Researcher: The target is a MafI family immunity protein, with this sequence: MTRQDILTKIINNEKFSDSEYMVLADGFEDAFIGVTIKKPKRVIYDYWKCLDCIIKKEKIDFDDAIDFLEEFVEEDFGENTPIYIKKI

The starting binder is a nanobody, numbered sequentially along its chain: QVQLQESGGGLVQPGGSLRLSCAASGTLSTTGSVGWYRQAPGKERELVASIAKLDYKVYAESVEGRFTISRDNVKNTLYLQMNSLKPEDTAMYYCRDSESGSWGQGTQVTVSS

Modeller: All structures and binding effects here are computed predictions, not experimental measurements.

Researcher: Is the G32S+S50G mutant a gain, a loss or neutral for binding?

Modeller: A predicted gain, and both swaps carry forward. Binder position 32, in CDR1, has no stable target contact before or after. In CDR2, Ser50 rests against the target's Phe77, whereas Gly50 only grazes it. Meanwhile the binder's Ser33 reaches that ring, and its Tyr56 gains a hydrogen bond to target Glu58 and contact with target Phe72. Removing a side chain may let the surfaces settle closer, but neither swap can be credited alone.

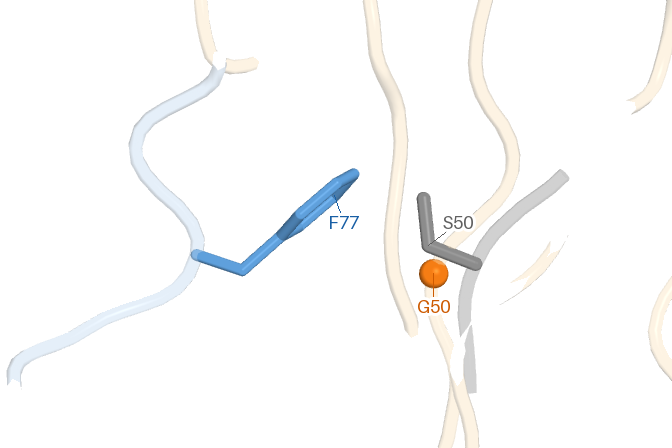
S50G beside target Phe77, with the old side chain in gray, the new in orange and target residues in blue. The close-ups each come from a single predicted structure, whose polar contacts are dashed; the text follows the consensus of the predictions, so the two can differ.

Researcher: In the model, does K53P tighten or loosen the complex?

Modeller: It loosens the modelled complex greatly, so Lys53 stays. This CDR2 lysine lies against Phe68 on a target helix and forms a salt bridge with nearby Glu71. The mutant has no reliable pose, but proline removes the positive charge and constrains the backbone, either of which could matter.

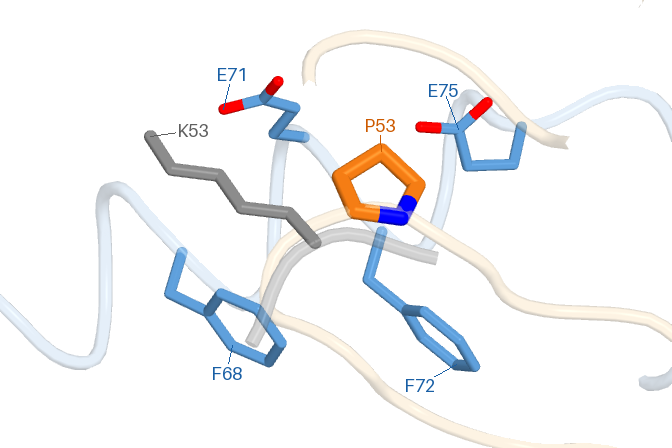
K53P laid onto the earlier design's pose, with target Phe68, Glu71, Phe72 and Glu75.

Researcher: Does V58P favour or disfavour binding?

Modeller: It strongly disfavours predicted binding and is dropped. Val58, in CDR2, covers a hydrophobic patch made of target Val23, Ala25 and Phe77. In the starting design, its neighbours Lys57 and Tyr59 form backbone hydrogen bonds with target Asp26 and Leu24. Proline could distort that pairing, though the mutant's placement is too uncertain to tell.

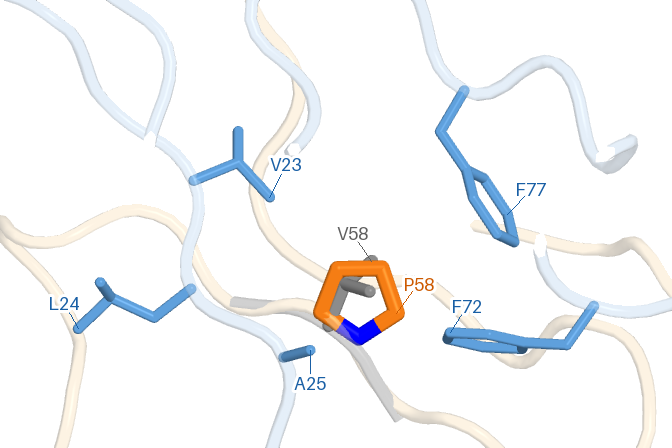
V58P laid onto the earlier design's pose, with target Val23, Leu24, Ala25, Phe72 and Phe77.

Researcher: Should I prioritize A52F when choosing which binders to make?

Modeller: Yes, predicted binding rises, and the swap joins the best design so far. Ala52, in CDR2, touches only the target's Phe72. Phe52 keeps that contact and extends to target Phe68, Glu71 and Glu75. The ring probably covers aromatic surface and glutamate side-chain carbons that a methyl group cannot reach.

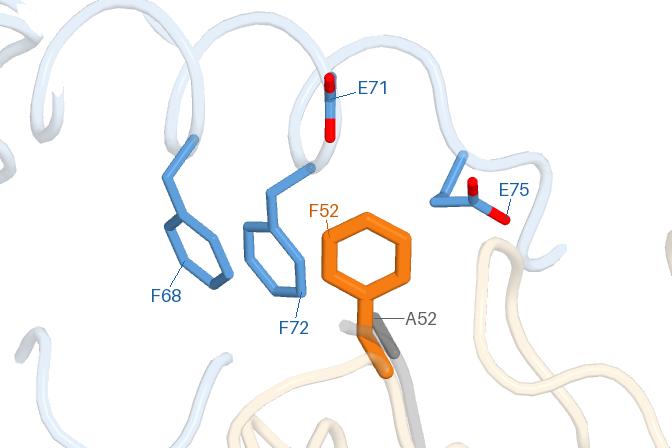
A52F with target Phe68, Glu71, Phe72 and Glu75.

Researcher: With Phe52 in the binder, what's the verdict on K53P?

Modeller: Unfavourable: much weaker predicted binding, so the lysine remains. It still contacts target Phe68 and pairs with target Glu71, and the proline mutant again cannot be placed reliably. The neighbouring ring apparently cannot make up for the lost lysine or the stiffer backbone.

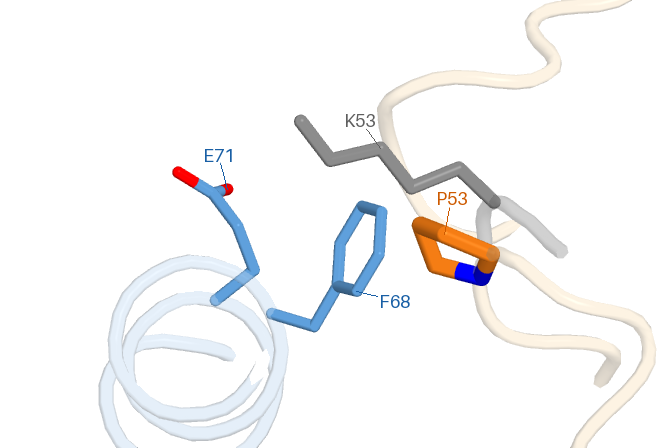
K53P with target Phe68 and Glu71.

Researcher: What happens to binding when the binder carries V58W?

Modeller: It is predicted to improve greatly, making this the best design so far. Val58 touches target Val23, Ala25, Phe72 and Phe77. Trp58 retains these, adds target Leu24, Glu75 and Pro82, and hydrogen-bonds to target Tyr84. The binder's Glu61 also picks up contact with target Leu24. The indole seems to fill a pocket that valine only partly occupies, while its NH offers a hydrogen-bond donor.

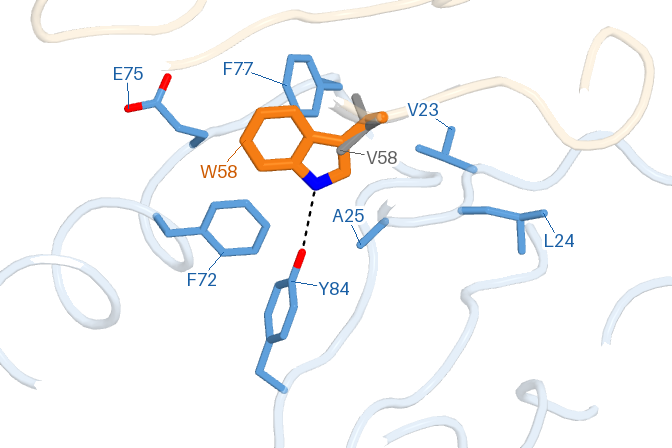
V58W with target Val23, Leu24, Ala25, Phe72, Glu75, Phe77 and Tyr84.

Researcher: How would you label S32D+W58F: gain, loss or neutral?

Modeller: A large predicted loss, and neither swap is kept. The binder's Phe58 retains much of the pocket but loses target Leu24, Glu75 and the bond to Tyr84. Binder Ser32 brushes target Glu75, while Asp32 has no lasting contact. Framework residues Leu47 and Ala60 also lose their interactions with target Tyr21. The smaller ring may be responsible, but so may an added negative charge near a glutamate.

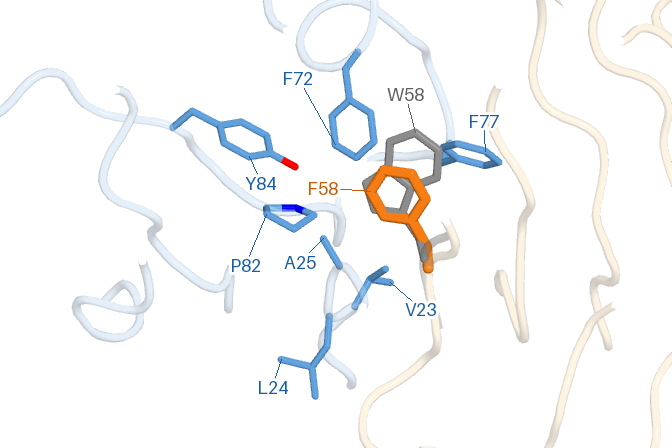
W58F with target Val23, Leu24, Ala25, Phe72, Phe77, Pro82 and Tyr84.

Researcher: Does L54P+Y56W tighten or loosen the modelled complex?

Modeller: It is predicted to loosen it severely, so both CDR2 swaps are dropped. Binder Leu54 lies against target Glu58 and Phe68. Binder Tyr56 sits among target Phe28, Ile54, Phe68 and Phe72 and hydrogen-bonds to Glu58. The mutant has no trustworthy pose. Proline might bend the loop or tryptophan might crowd the site, and this pair cannot distinguish the two.

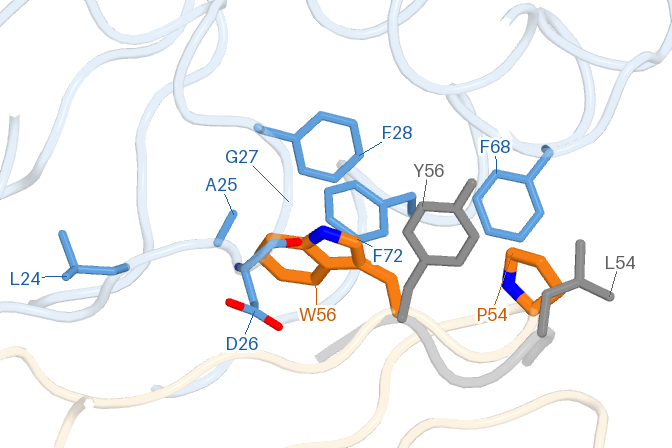
L54P+Y56W laid onto the earlier design's pose, with target residues including Asp26, Phe28, Phe68 and Phe72.

Researcher: Comment on whether Y56H favours or disfavours binding.

Modeller: It heavily disfavours binding in the prediction, so Tyr56 stays. His56 still hydrogen-bonds to target Glu58 and touches Phe68 and Phe72, but no longer reaches target Phe28 or Ile54. This suggests that the hydrogen bond is not enough without a larger, more hydrophobic ring.

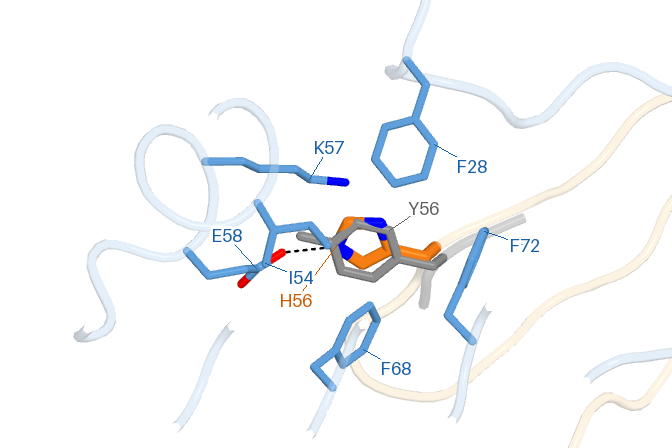
Y56H with target Phe28, Ile54, Lys57, Glu58, Phe68 and Phe72.

Researcher: Should I prioritize Y56W by itself?

Modeller: There is no particular reason to; predicted binding is about the same, and tyrosine is retained. Trp56 keeps the tyrosine's contacts, including the bond to target Glu58, and adds target Gly27 and Lys57. However, the binder's Trp58 loses target Pro82 and its bond to Tyr84, perhaps cancelling any benefit. Since tryptophan alone is tolerated, proline is the likelier cause of the L54P+Y56W loss.

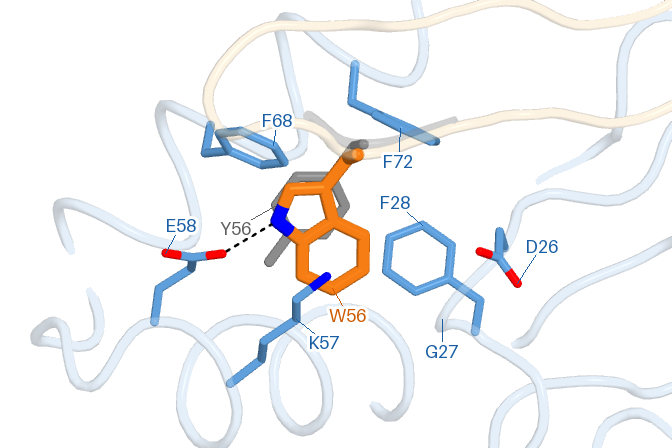
Y56W with target Asp26, Gly27, Phe28, Lys57, Glu58, Phe68 and Phe72.

Researcher: What's the binding verdict on Y56I?

Modeller: Unfavourable: far weaker computed binding, and the swap is discarded. No dependable pose emerges. Isoleucine is hydrophobic, but it lacks both the flat ring that meets the target's phenylalanines and a donor for target Glu58, so hydrophobicity alone seems insufficient.

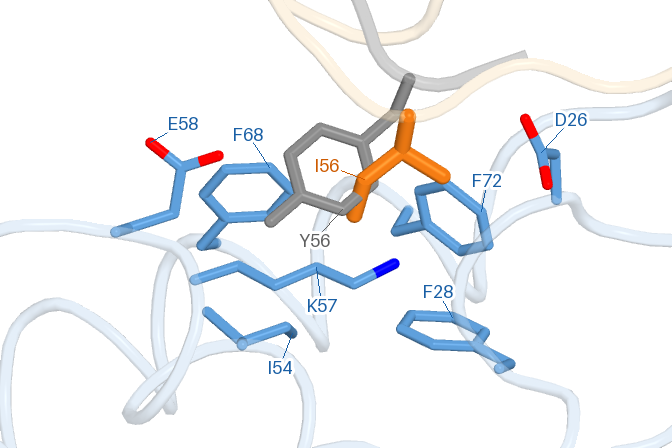
Y56I with target Asp26, Phe28, Ile54, Lys57, Glu58, Phe68 and Phe72.

Researcher: What happens to binding with F52Q+Y56M?

Modeller: It is expected to deteriorate sharply, so the best design so far stands. The binder's Phe52 and Tyr56 both lean on target Phe68 and Phe72, and replacing those rings with flexible chains plausibly dismantles an aromatic cluster. The new contacts are uncertain, and the loss cannot be assigned to either swap.

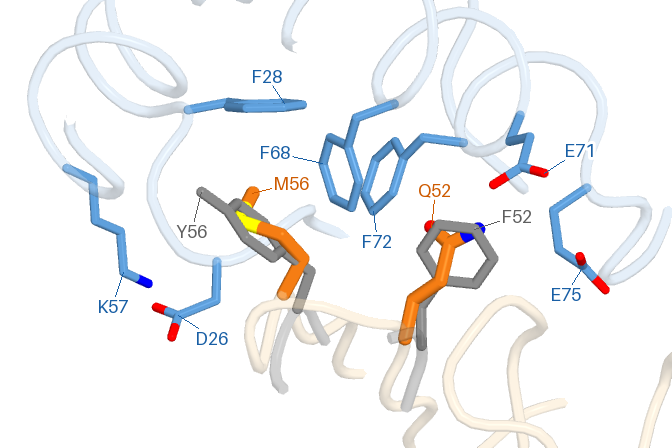
F52Q+Y56M with target Asp26, Phe28, Lys57, Phe68, Glu71, Phe72 and Glu75.

Researcher: Is W58I a gain, a loss or neutral?

Modeller: A large loss in predicted binding, so Trp58 stays. Ile58 reaches target Val23, Ala25, Phe72 and Phe77, as valine does, but gives up Leu24, Glu75, Pro82 and Tyr84. Binder Tyr56 also loses target Phe72. New hydrogen bonds, from binder Arg96 to the target's Asp76 backbone and from binder Ser98 to target Glu75, apparently cannot offset an underfilled pocket.

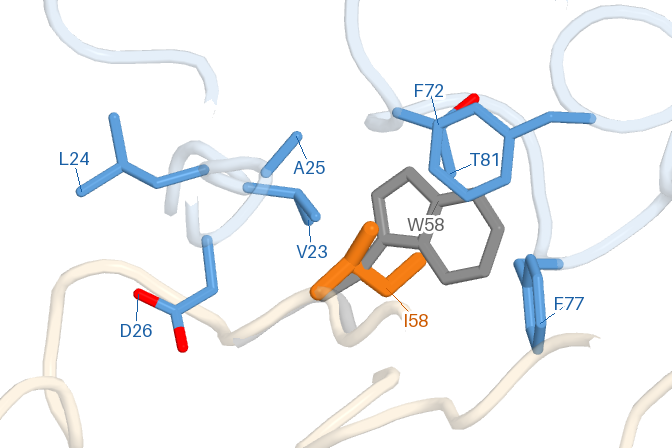
W58I with target Val23, Leu24, Ala25, Asp26, Phe72, Phe77 and Thr81.

Researcher: Does W58N tighten or loosen the complex?

Modeller: It loosens the modelled complex greatly and is not kept. Of the tryptophan's partners, Asn58 retains only target Val23, although binder Tyr37 gains a hydrogen bond to the backbone of target Phe77. Asparagine can donate hydrogen bonds, but it is probably too short and polar for this pocket.

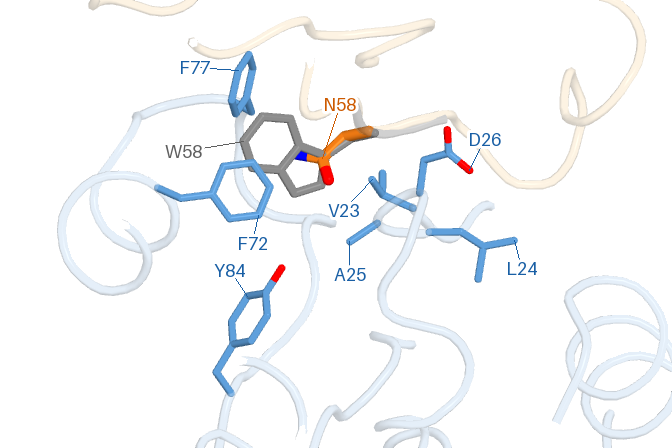
W58N with target Val23, Leu24, Ala25, Asp26, Phe72, Phe77 and Tyr84.

Researcher: Does K57R in the binder favour or disfavour binding?

Modeller: It does neither appreciably in the model, so lysine remains. Either residue at this CDR2 position makes the same backbone-to-backbone hydrogen bond with target Asp26. That bond does not involve the side chain, which probably explains why a conservative swap matters so little.

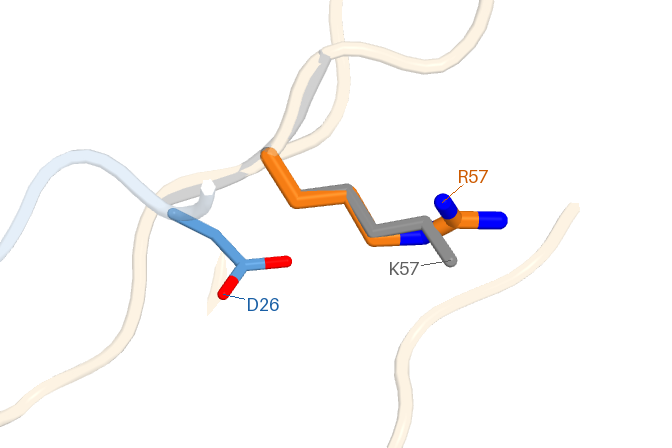
K57R with target Asp26.

Researcher: Should W58S be a priority?

Modeller: No, deprioritize it; predicted binding falls steeply, and tryptophan stays. The mutant cannot be positioned with confidence. A small, polar serine would presumably leave the space between target Val23, Phe72 and Phe77 unfilled, consistent with the other small residues here.

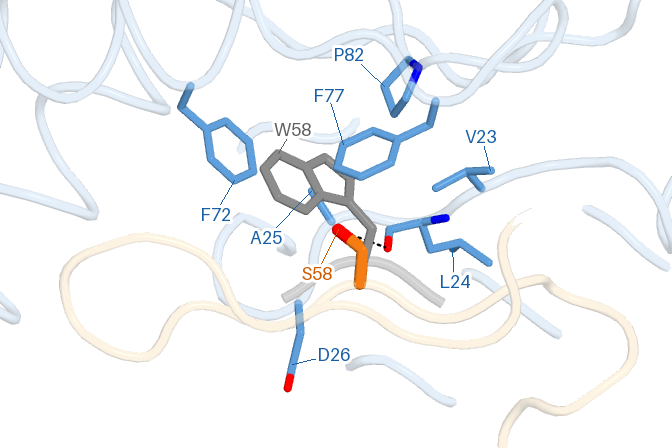
W58S with target Val23, Leu24, Ala25, Asp26, Phe72, Phe77 and Pro82.

Researcher: What's the verdict on S32R+L54F?

Modeller: Indifferent: no real change in predicted binding, and neither swap is adopted. Where binder Ser32 only skims target Glu75, Arg32 lies against it and forms a salt bridge. Binder Phe54 keeps the leucine's contact with target Phe68 but loses target Glu58. The effects may cancel, or both may be small.

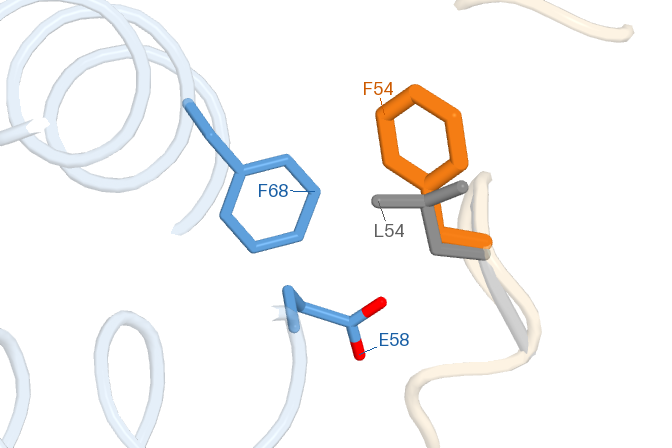
L54F with target Glu58 and Phe68.

Researcher: Which design is best overall?

Modeller: The one carrying G32S+S50G+A52F+V58W, which has a confidently modelled interface and is predicted to bind far better than the start. Its sequence is: QVQLQESGGGLVQPGGSLRLSCAASGTLSTTSSVGWYRQAPGKERELVAGIFKLDYKWYAESVEGRFTISRDNVKNTLYLQMNSLKPEDTAMYYCRDSESGSWGQGTQVTVSS

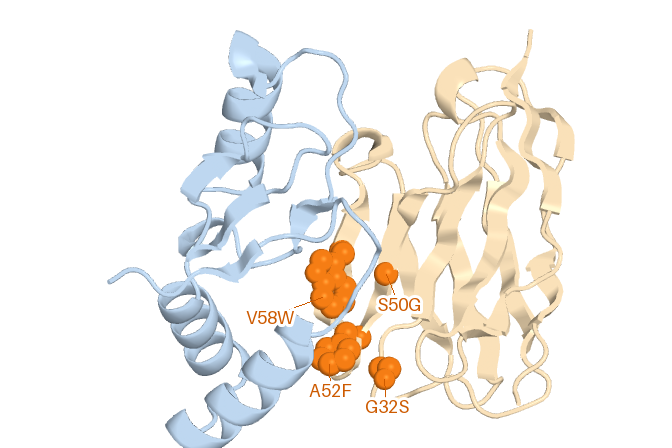
The whole final complex, with the target pale blue, the binder pale orange and side chains that differ from the start as orange spheres.

Researcher: What does this target want from a binder?

Modeller: The predictions favour large aromatic side chains in CDR2. The clearest preference is tryptophan at binder position 58, filling the pocket around target Val23, Ala25, Phe72 and Phe77 and bonding to Tyr84. Binder position 56 suits tyrosine or tryptophan, which reach target Phe28 and Ile54 while bonding to Glu58. At position 52, phenylalanine does better than alanine against the target's Phe68 and Phe72.

Around that core, the favoured design keeps Lys53 paired with target Glu71, Leu54 against target Phe68, and Ser33 bonded to target Glu75. Its Ser32 and Gly50 are supported only as a pair. The backbones of binder Lys57, Tyr59 and Glu61 bond to target Asp26, Leu24 and Met22, while the framework covers target Tyr21.

The predictions argue against proline at binder positions 53 and 58, and probably 54, and against smaller or non-aromatic residues at 56 and 58. An extra hydrogen bond elsewhere is not expected to make up for lost packing in this core.